Substitutions in a nanobody against a bacterial DNA starvation/stationary phase protection protein

The target was the bacterial DNA starvation/stationary phase protection protein, with this sequence: MTKSPGNNISKKELNTPTDLDPKDVQKVAKALNPLVADLIALWVKTKNYHWHMSGRNFRDYHLMLDDQSEELIATVDPLAERVRKLGAKTITSIGQIAKLQKVQDNDNAQVHPRDMLLDLMEENKKMAHNLREAHSVCEEADDIGGASLLEDYINATERRTWFLFEATRELE

The starting nanobody, numbered sequentially rather than by an antibody scheme, was: EVQLVESGGGLVQAGGSLRLSCVASGITDNLLLAAWYRQPPGNERDWVATISDGEPDYADSVKGRFTVSRDNAKNTLYLQMNSLEPEDTATYYCWDIKRNIWGQGTLVTVSS

In silico complex, binder last:
């Protein structure tokens, strides 16, 4: 693994130039790539419940989940590009997403509307926790750009959780 | 590994009662967010009741007849079914919503 002038640079590597320590870049990529997968998986799950929504609150719930799904898919590209800006590989396929996701799929289409929202509330709570864990990795690596994205994602995720909580609680 | 096992189903006459149990194994916290669903023969799975932090929520068809409760010490969810009607005949399923795990079901048959 000895470098020499002009011969140590691999023309095939995806190594975007950075002033960050290469070991730290790999730690950040390892933390961010599962979140890229999870954001896509949560988008699919939110769309699943958006498509299968029914009942007396249909319009309110259908439209809220549409809004939340659009927020989710919009987070994917900037986060995947952050991994590339650091010089690491990111998600390459649906199969890779399925291997990395922590979001729990639900293939039962006949779910009561309130239960759909409760399930999504729990998934968004877990997402916020996972985003915070990755944020710590970014801070330790001096990846201020990654940390900044995750701070915005945490706040948005907690807002989605709040809306789902308010939509499901019993008030007189 | 988390598993849910329903029990307590059987044959009962109309007007009778049954208590179903859903025992969770492999968890470190309680069944805080869970539901009962049922699938009548030849039909789709229908919602029965959901238990969360607040008051339990029930389908209109079972309100006043069915009661969901939980025993935190045993990690067990119960469904007390009173005044059973033939239309209550179904396989009853427990769902841990937090972990997205379903049990395999227990059959309830209500004869006229």
């Amino acid at each position: 693994m000895t470098k020499s002038p002009g011969n140590n640079i691999s023309k095939k590597e995806l190594n975007t130039p950075t002033d960050l320590d290469p070991k730290d870049v790999q730690k950040v990529a390892k933390a961010l790539n599962p979140l890229v997968a999870d954001l896509i998986a949560l988008w699919v799950k939110t769309k699943n419940y958006h498509w299968h929504m029914s009942g007396r609150n249909f319009r309110d719930y259908h439209l809220m989940l549409d809004d939340q799904s659009e927020e989710l898919i919009a987070t994917v590209d900037p986060l995947a590009e952050r991994v590339r800006k650091l010089g690491a590989k990111t998600i390459t396929s649906i199969g890779q997403i399925a291997k990395l996701q922590k979001v729990q799929d639900n293939d039962n289409a006949q779910v009561h509307p309130r239960d759909m929202l409760l399930d999504l509330m729990e998934e968004n709570k877990k997402m916020a926790h996972n985003l915070r864990e990755a944020h710590s990795v970014c801070e330790e690596a001096d990846d201020i750009g990654g940390a900044s994205l995750l701070e915005d994602y945490i706040n948005a995720t907690e807002r989605r959780t709040w809306f789902l909580f308010e939509a499901t609680r019993e008030l007189e | 590994e988390v598993q849910l096992v329903e029990s307590g189903g059987g044959l009962v006459q109309a007007g009778g009662s049954l208590r179903l149990s859903c025992v969770a194994s492999g968890i470190t916290d309680n069944l805080l967010l869970a539901a009962w669903y049922r699938q009548p023969p030849g039909n789709e799975r229908d919602w029965v009741a959901t238990i969360s932090d607040g008051e339990p929520d029930y389908a209109d068809s079972v309100k006043g007849r069915f009661t969901v409760s939980r025993d935190n010490a045993k990690n067990t969810l119960y469904l007390q079914m009173n005044s059973l009607e033939p239309e209550d005949t179904a396989t009853y399923y427990c769902w841990d919503i937090k972990r997205n795990i379903w049990g395999q079901g227990t059959l309830v048959t209500v004869s006229s």

All structures and binding effects described here, however plausible, were computed rather than measured.

Variant 1. N100F, in the nanobody's CDR3, was predicted to strengthen binding relative to the starting design. The asparagine had formed a hydrogen bond with the backbone of target D105. Phenylalanine gave that up and lay against target Q104, E122, E123 and K126. Although these residues are polar, their side chains have hydrocarbon stems that a ring can cover, which may explain the gain. This variant became the template, the best design so far and the base for further substitutions.

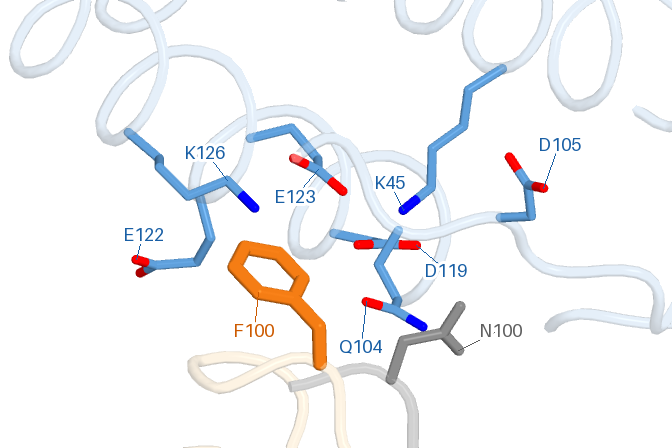
N100F near target Q104, D105, E122, E123 and K126, with the old side chain in gray, the new one in orange and target residues in blue. In every panel, a dashed line is a polar contact in that particular model; the description keeps to bonds found in a majority of the models.

Variant 2. With K98R, also in CDR3, predicted affinity was much lower than the template's. Both lysine and arginine rested against target E122, but the arginine also brought its positive charge close to target K125. Elsewhere, nanobody D46 lost a hydrogen bond to target Q110. In this pose, the arginine may have met repulsion without finding an acidic partner to pair with. K98 was retained.

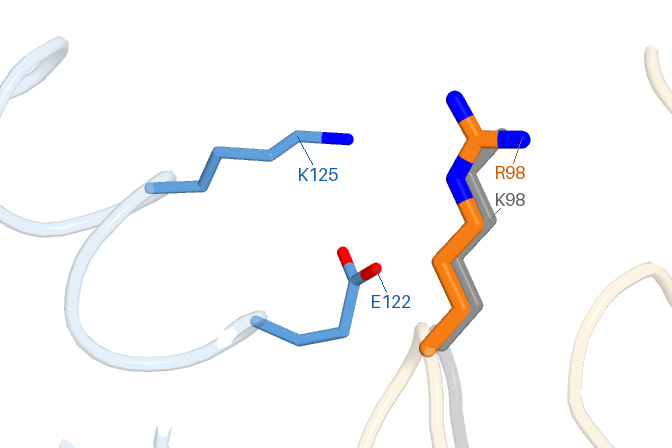
K98R shown with target E122 and K125.

Variant 3. The CDR3 pair I97Y and K98S was predicted to bind far worse. In the template, I97 fitted against D115, L118 and D119 on a target helix, and K98 touched E122 further along it. The variant could not be placed reliably on the target, so its contacts were unknown. Either the bulkier residue at 97 or the shorter one at 98 could have been responsible, and neither was kept.

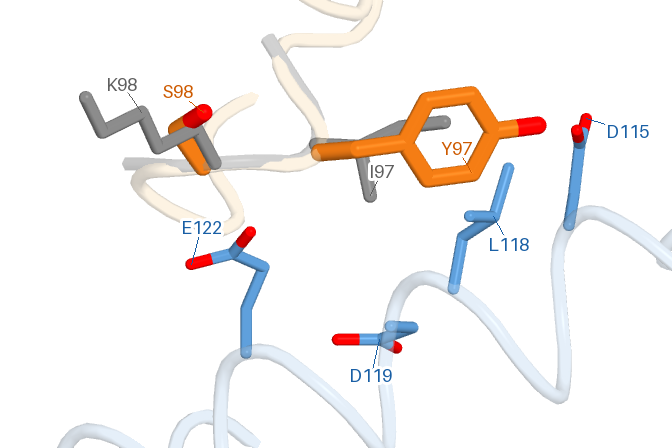
I97Y and K98S laid onto the template's pose, beside target D115, L118, D119 and E122.

Variant 4. I97F alone sent computed binding sharply down. Phenylalanine is hydrophobic like isoleucine, yet no dependable binding pose emerged. A flat, rigid ring may have been unable to reproduce the fit of the branched side chain against target D115, L118 and D119, suggesting that hydrophobicity alone was not enough here.

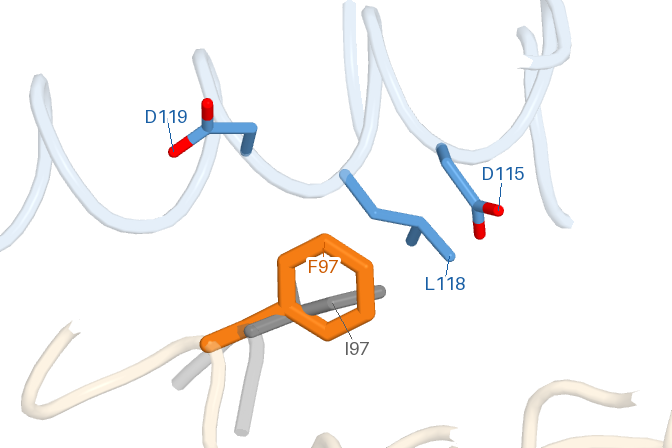
I97F shown with target D115, L118 and D119.

Variant 5. I97H was predicted to weaken binding greatly. Histidine can in principle donate a hydrogen bond to an aspartate such as target D115 or D119, but the position of this variant on the target remained uncertain. A smaller, more polar ring thus served no better as a replacement for isoleucine.

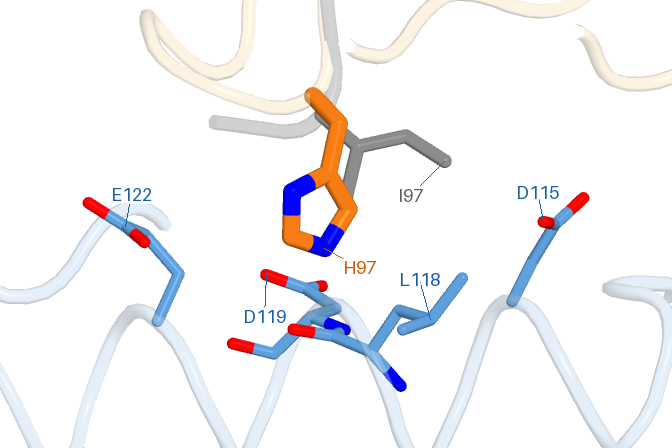
I97H shown with target D115, L118, D119 and E122.

Variant 6. Combining S52R in CDR2 with I97S in CDR3 made predicted affinity decrease steeply. In the template, S52 only grazed target R114, whereas I97 was seated against the helix. The variant had no trustworthy pose. Serine would leave much of the isoleucine's space empty, and arginine might repel target R114, but the two effects could not be separated.

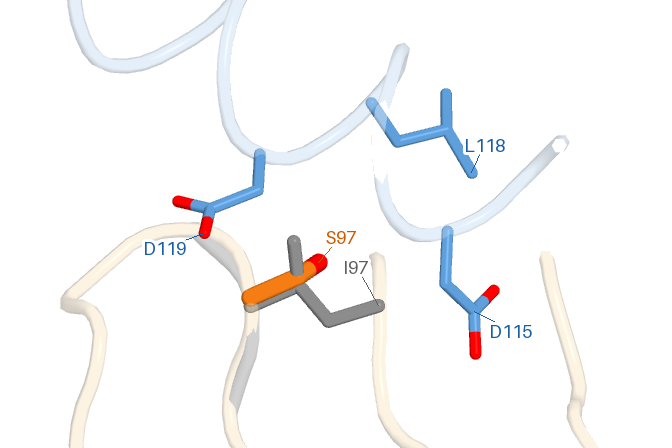
I97S laid onto the template's pose, near target D115, L118 and D119.

Variant 7. L33F in CDR1 together with D57P in CDR2 was predicted to bind worse. L33 had touched target L118 and E122, and phenylalanine touched L118 and M121 instead. D57 had formed a salt bridge with target R114 while lying near the like charge of target E170. Proline removed both interactions and only brushed R114, and the bond from nanobody D46 to target Q110 was lost as well. The decline could not be assigned to either substitution, and both were dropped.

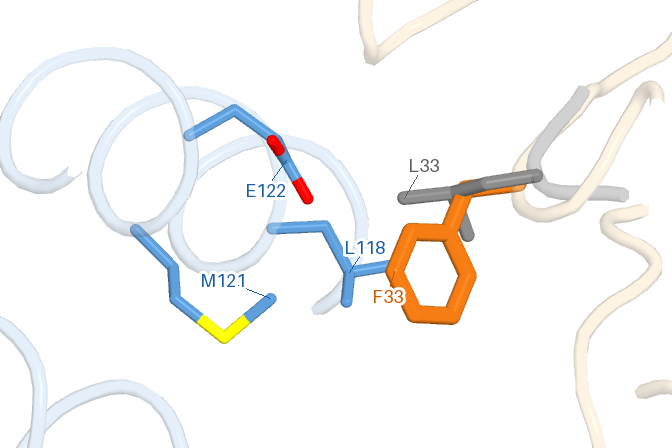
L33F shown with target L118, M121 and E122.

Variant 8. Computed binding went down a long way with W95G, at the base of CDR3. The tryptophan had lain against target V111 and D119, offering a broad nonpolar surface. Glycine has no side chain and makes the backbone more flexible. The variant found no convincing pose, possibly because the ring had supported both the interface and the loop.

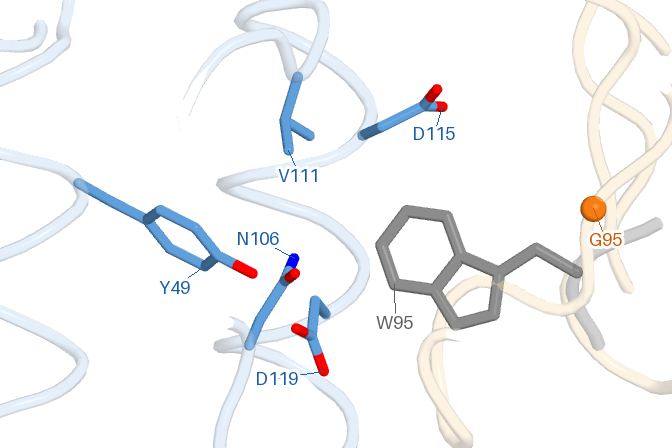
W95G amid target Y49, N106, V111, D115 and D119.

Variant 9. For T50S, in CDR2, predicted affinity was far lower. Threonine had both hydrogen-bonded to target D115 and nestled against it. Serine preserved the hydrogen bond but lost the close packing, and nanobody D46 again lost its bond to target Q110. The threonine's methyl group may have filled space and steadied the hydroxyl, although these modest changes did not fully explain so large a drop.

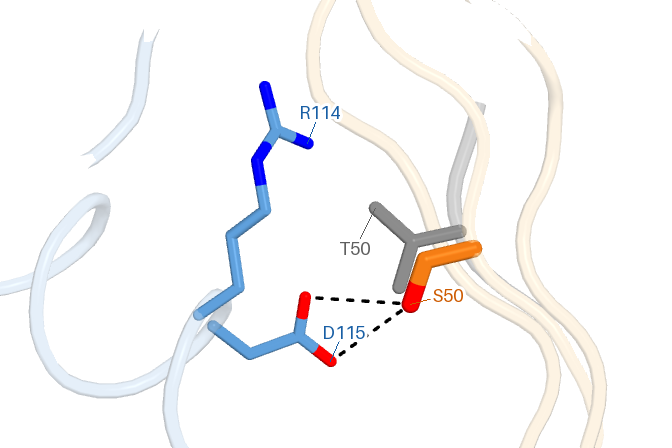
T50S shown with target R114 and D115.

Variant 10. W95R was predicted to weaken binding severely. Arginine is long and might have been expected to suit the acidic target D119, but no reliable complex was obtained. A flexible, charged side chain was probably a poor stand-in for a broad ring next to the nonpolar target V111.

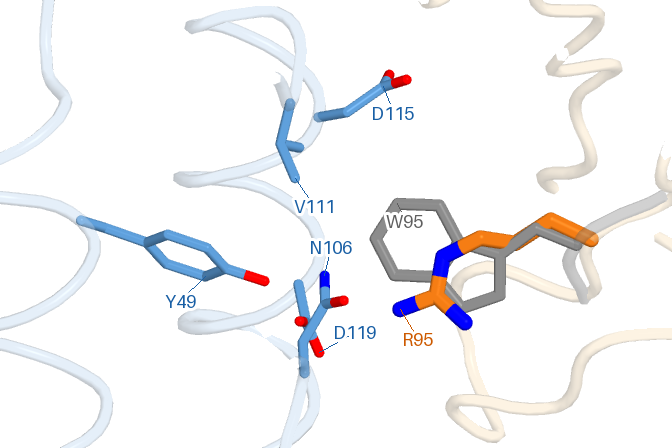
W95R laid onto the template's pose, among target Y49, N106, V111, D115 and D119.

Variant 11. Predicted affinity also decreased greatly with W95V, and the pose was again unresolved. Valine is nonpolar but probably too short to reach both target V111 and D119 as tryptophan had. Taken with the glycine and arginine results, this suggested that the position needed the size and shape of the large ring.

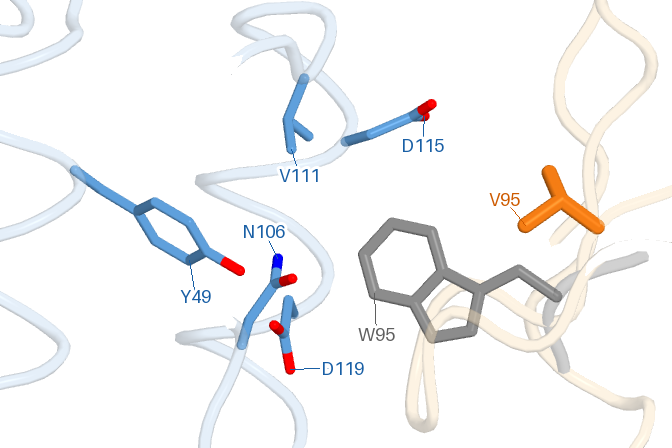
W95V amid target Y49, N106, V111, D115 and D119.

Variant 12. The CDR2 substitution D57Y was predicted to bind worse than the template. Tyrosine replaced the salt bridge to target R114 with a hydrogen bond, lay against R114 and E170, and removed the negative charge near E170. The bond between nanobody D46 and target Q110 disappeared. The large ring may have fitted this pose awkwardly, but the local contacts looked reasonable and did not clearly account for the result.

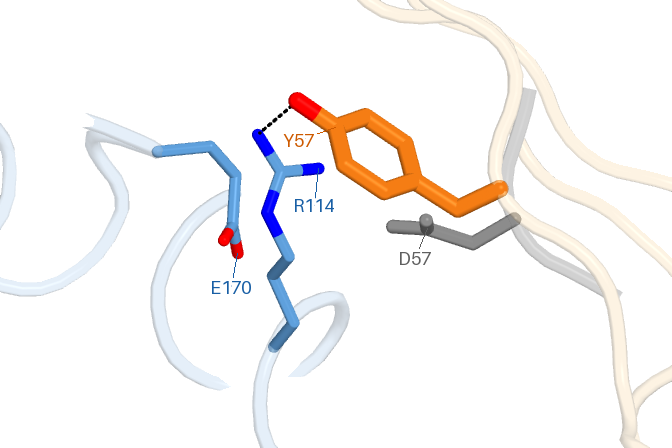
D57Y shown with target R114 and E170.

Variant 13. I97V, in CDR3, made computed binding go down markedly. Valine keeps the branching and nonpolar character of isoleucine and is just one carbon smaller, yet the variant could not be positioned with confidence. Since both larger and smaller residues had fared poorly, the fit against target D115, L118 and D119 appeared to be exacting.

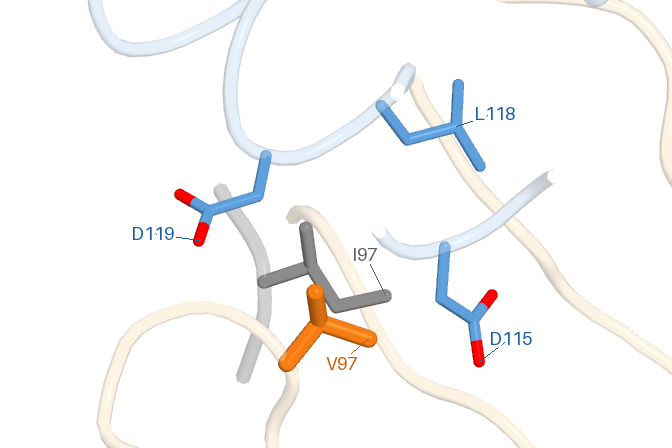
I97V shown with target D115, L118 and D119.

Variant 14. With S52I in CDR2 and I97V in CDR3, predicted affinity was far below the template's. Isoleucine offered more nonpolar surface where S52 had scarcely reached target R114, but there was no credible pose in which to examine it. Because I97V alone had produced a large predicted loss, this variant said little about position 52. The template still carried only N100F.

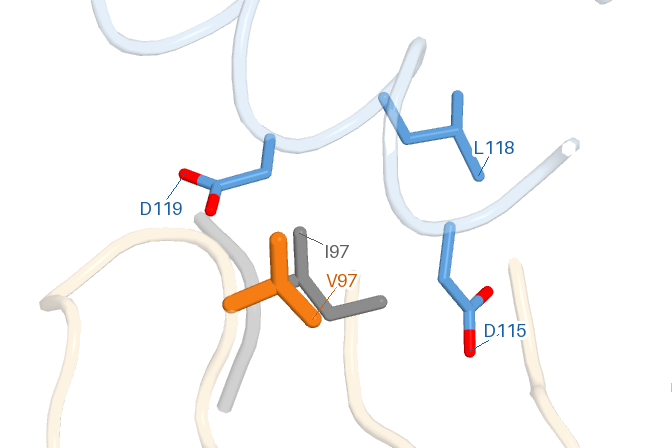
I97V, from the double substitution, beside target D115, L118 and D119.

Variant 15. S52Y in CDR2, combined with the reversion F100N in CDR3, was predicted to strengthen binding greatly. The pose shifted. Where serine had made only a glancing contact with target R114, tyrosine lay across target L118, M121 and E122 and hydrogen-bonded to E122. N100 gave up the phenylalanine's contacts with target E122, E123 and K126, touched Q104 and N106, and recovered its bond to the D105 backbone. Nanobody K98 gained a salt bridge with target E122, D57 settled against R114, and W95 traded D119 for N106. Nanobody Y37 lost contact with target V111, and the D46 bond to Q110 was lost too, so that bond was evidently dispensable. This variant differed from the starting design only by S52Y, so the predicted gain over the start belonged to the tyrosine, probably because its ring covered a nonpolar patch while its hydroxyl engaged the adjacent acid. The reversion's own effect was not isolated. Both substitutions were carried into the new template.

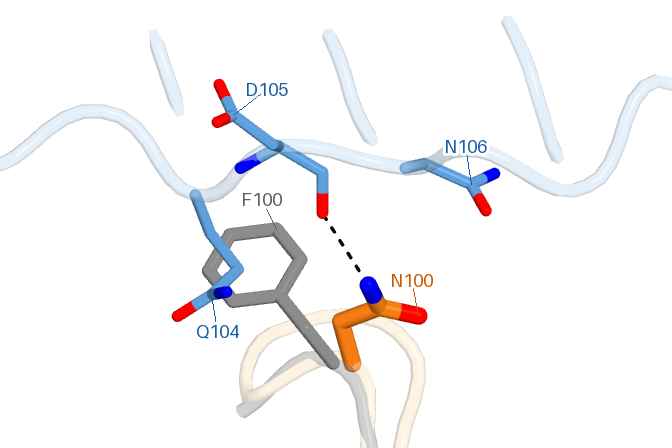
F100N near target Q104, D105 and N106, with the earlier binder laid onto the variant's pose.

Variant 16. When K98R was made in this template, predicted affinity increased. Lysine had formed a salt bridge with target E122. Arginine instead formed salt bridges with target D119 and E123 and lay along E122 and E123, though it also approached the positive K45 and K126. Nanobody L33 gained contact with target D119, N100 and W102 both reached target N108, and D57 rested less closely on R114. The contrast with variant 2 suggested that the shifted pose, or the smaller residue at 100, let arginine's broad charged group reach acids that outweighed the nearby repulsion. K98R joined the template.

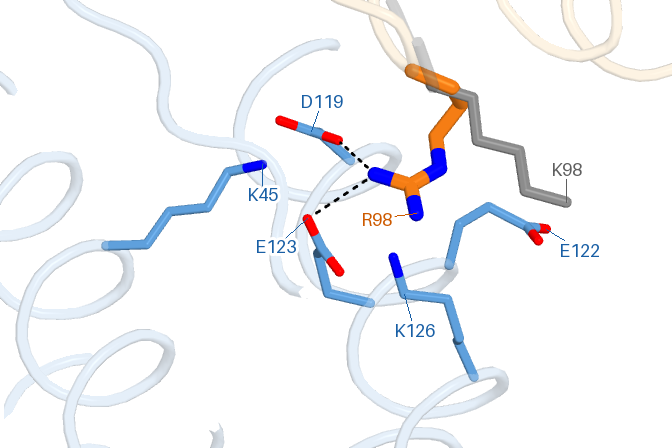
K98R among target K45, D119, E122, E123 and K126.

Variant 17. D57S, in CDR2, left computed binding essentially unchanged. Serine made a hydrogen bond to target R114 in place of the salt bridge and carried no charge to repel target E170. The weaker attraction and the relieved repulsion may have roughly cancelled. The template kept D57.

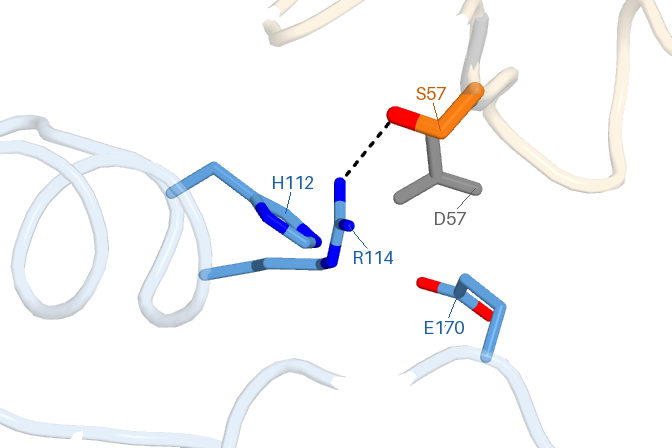
D57S shown with target H112, R114 and E170.

Variant 18. D57H was predicted to bind about as well as the template. Histidine hydrogen-bonded to target R114 and E170 and lay against both, in exchange for the aspartate's salt bridge and repulsion. As with tyrosine earlier, a richer set of contacts brought no predicted gain, perhaps because these charged residues were already well served by water. The substitution was not adopted.

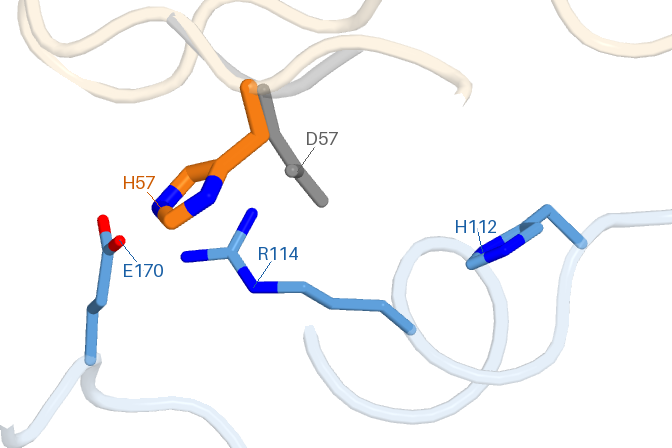
D57H shown with target H112, R114 and E170.

The best design overall was variant 16, which differed from the start by S52Y and K98R and was predicted to bind far better, with a confidently modelled interface. Its sequence was: EVQLVESGGGLVQAGGSLRLSCVASGITDNLLLAAWYRQPPGNERDWVATIYDGEPDYADSVKGRFTVSRDNAKNTLYLQMNSLEPEDTATYYCWDIRRNIWGQGTLVTVSS

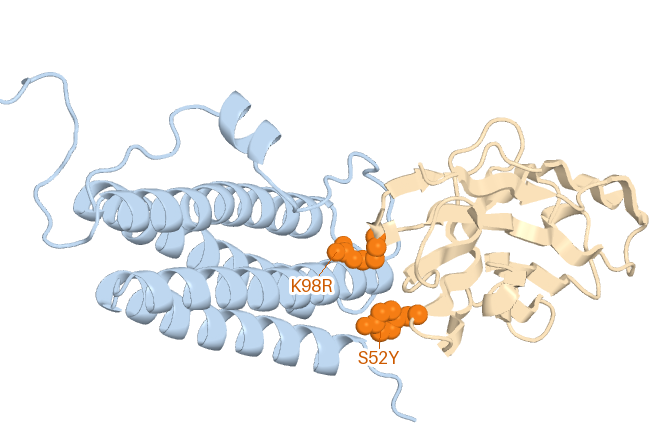
The whole final complex, with the target in pale blue, the nanobody in pale orange and the side chains that differ from the start as orange spheres.

The predictions favored a binder that covered the target helix running from R114 to K126 and the loop before it. On that helix, the nonpolar L118 and M121 and the neighboring E122 suited a tyrosine at nanobody position 52, with a ring for packing and a hydroxyl for hydrogen bonding. The acidic target D119 and E123 suited arginine at 98, but only in the background containing Y52 and N100.

The predictions also favored keeping isoleucine at 97 against target D115 and D119, tryptophan at 95 against target V111 and N106, and threonine at 50 bonded to target D115. Nanobody Y37 bonded to target D115 and the H112 backbone, W47 touched H112 and E44 touched Q110, but these framework positions were not varied. L33 was changed only as part of a pair. Position 100 worked with asparagine bonded to the target loop, or with phenylalanine in the earlier pose. Position 57 accepted aspartate, serine or histidine, each able to engage target R114, although tyrosine was disfavored in the earlier template.

The changes to avoid, according to these predictions, were rings or shorter side chains at 97, small or charged replacements at 95, loss of the methyl group at 50, and an arginine at 98 that approached a target lysine without pairing with an acid.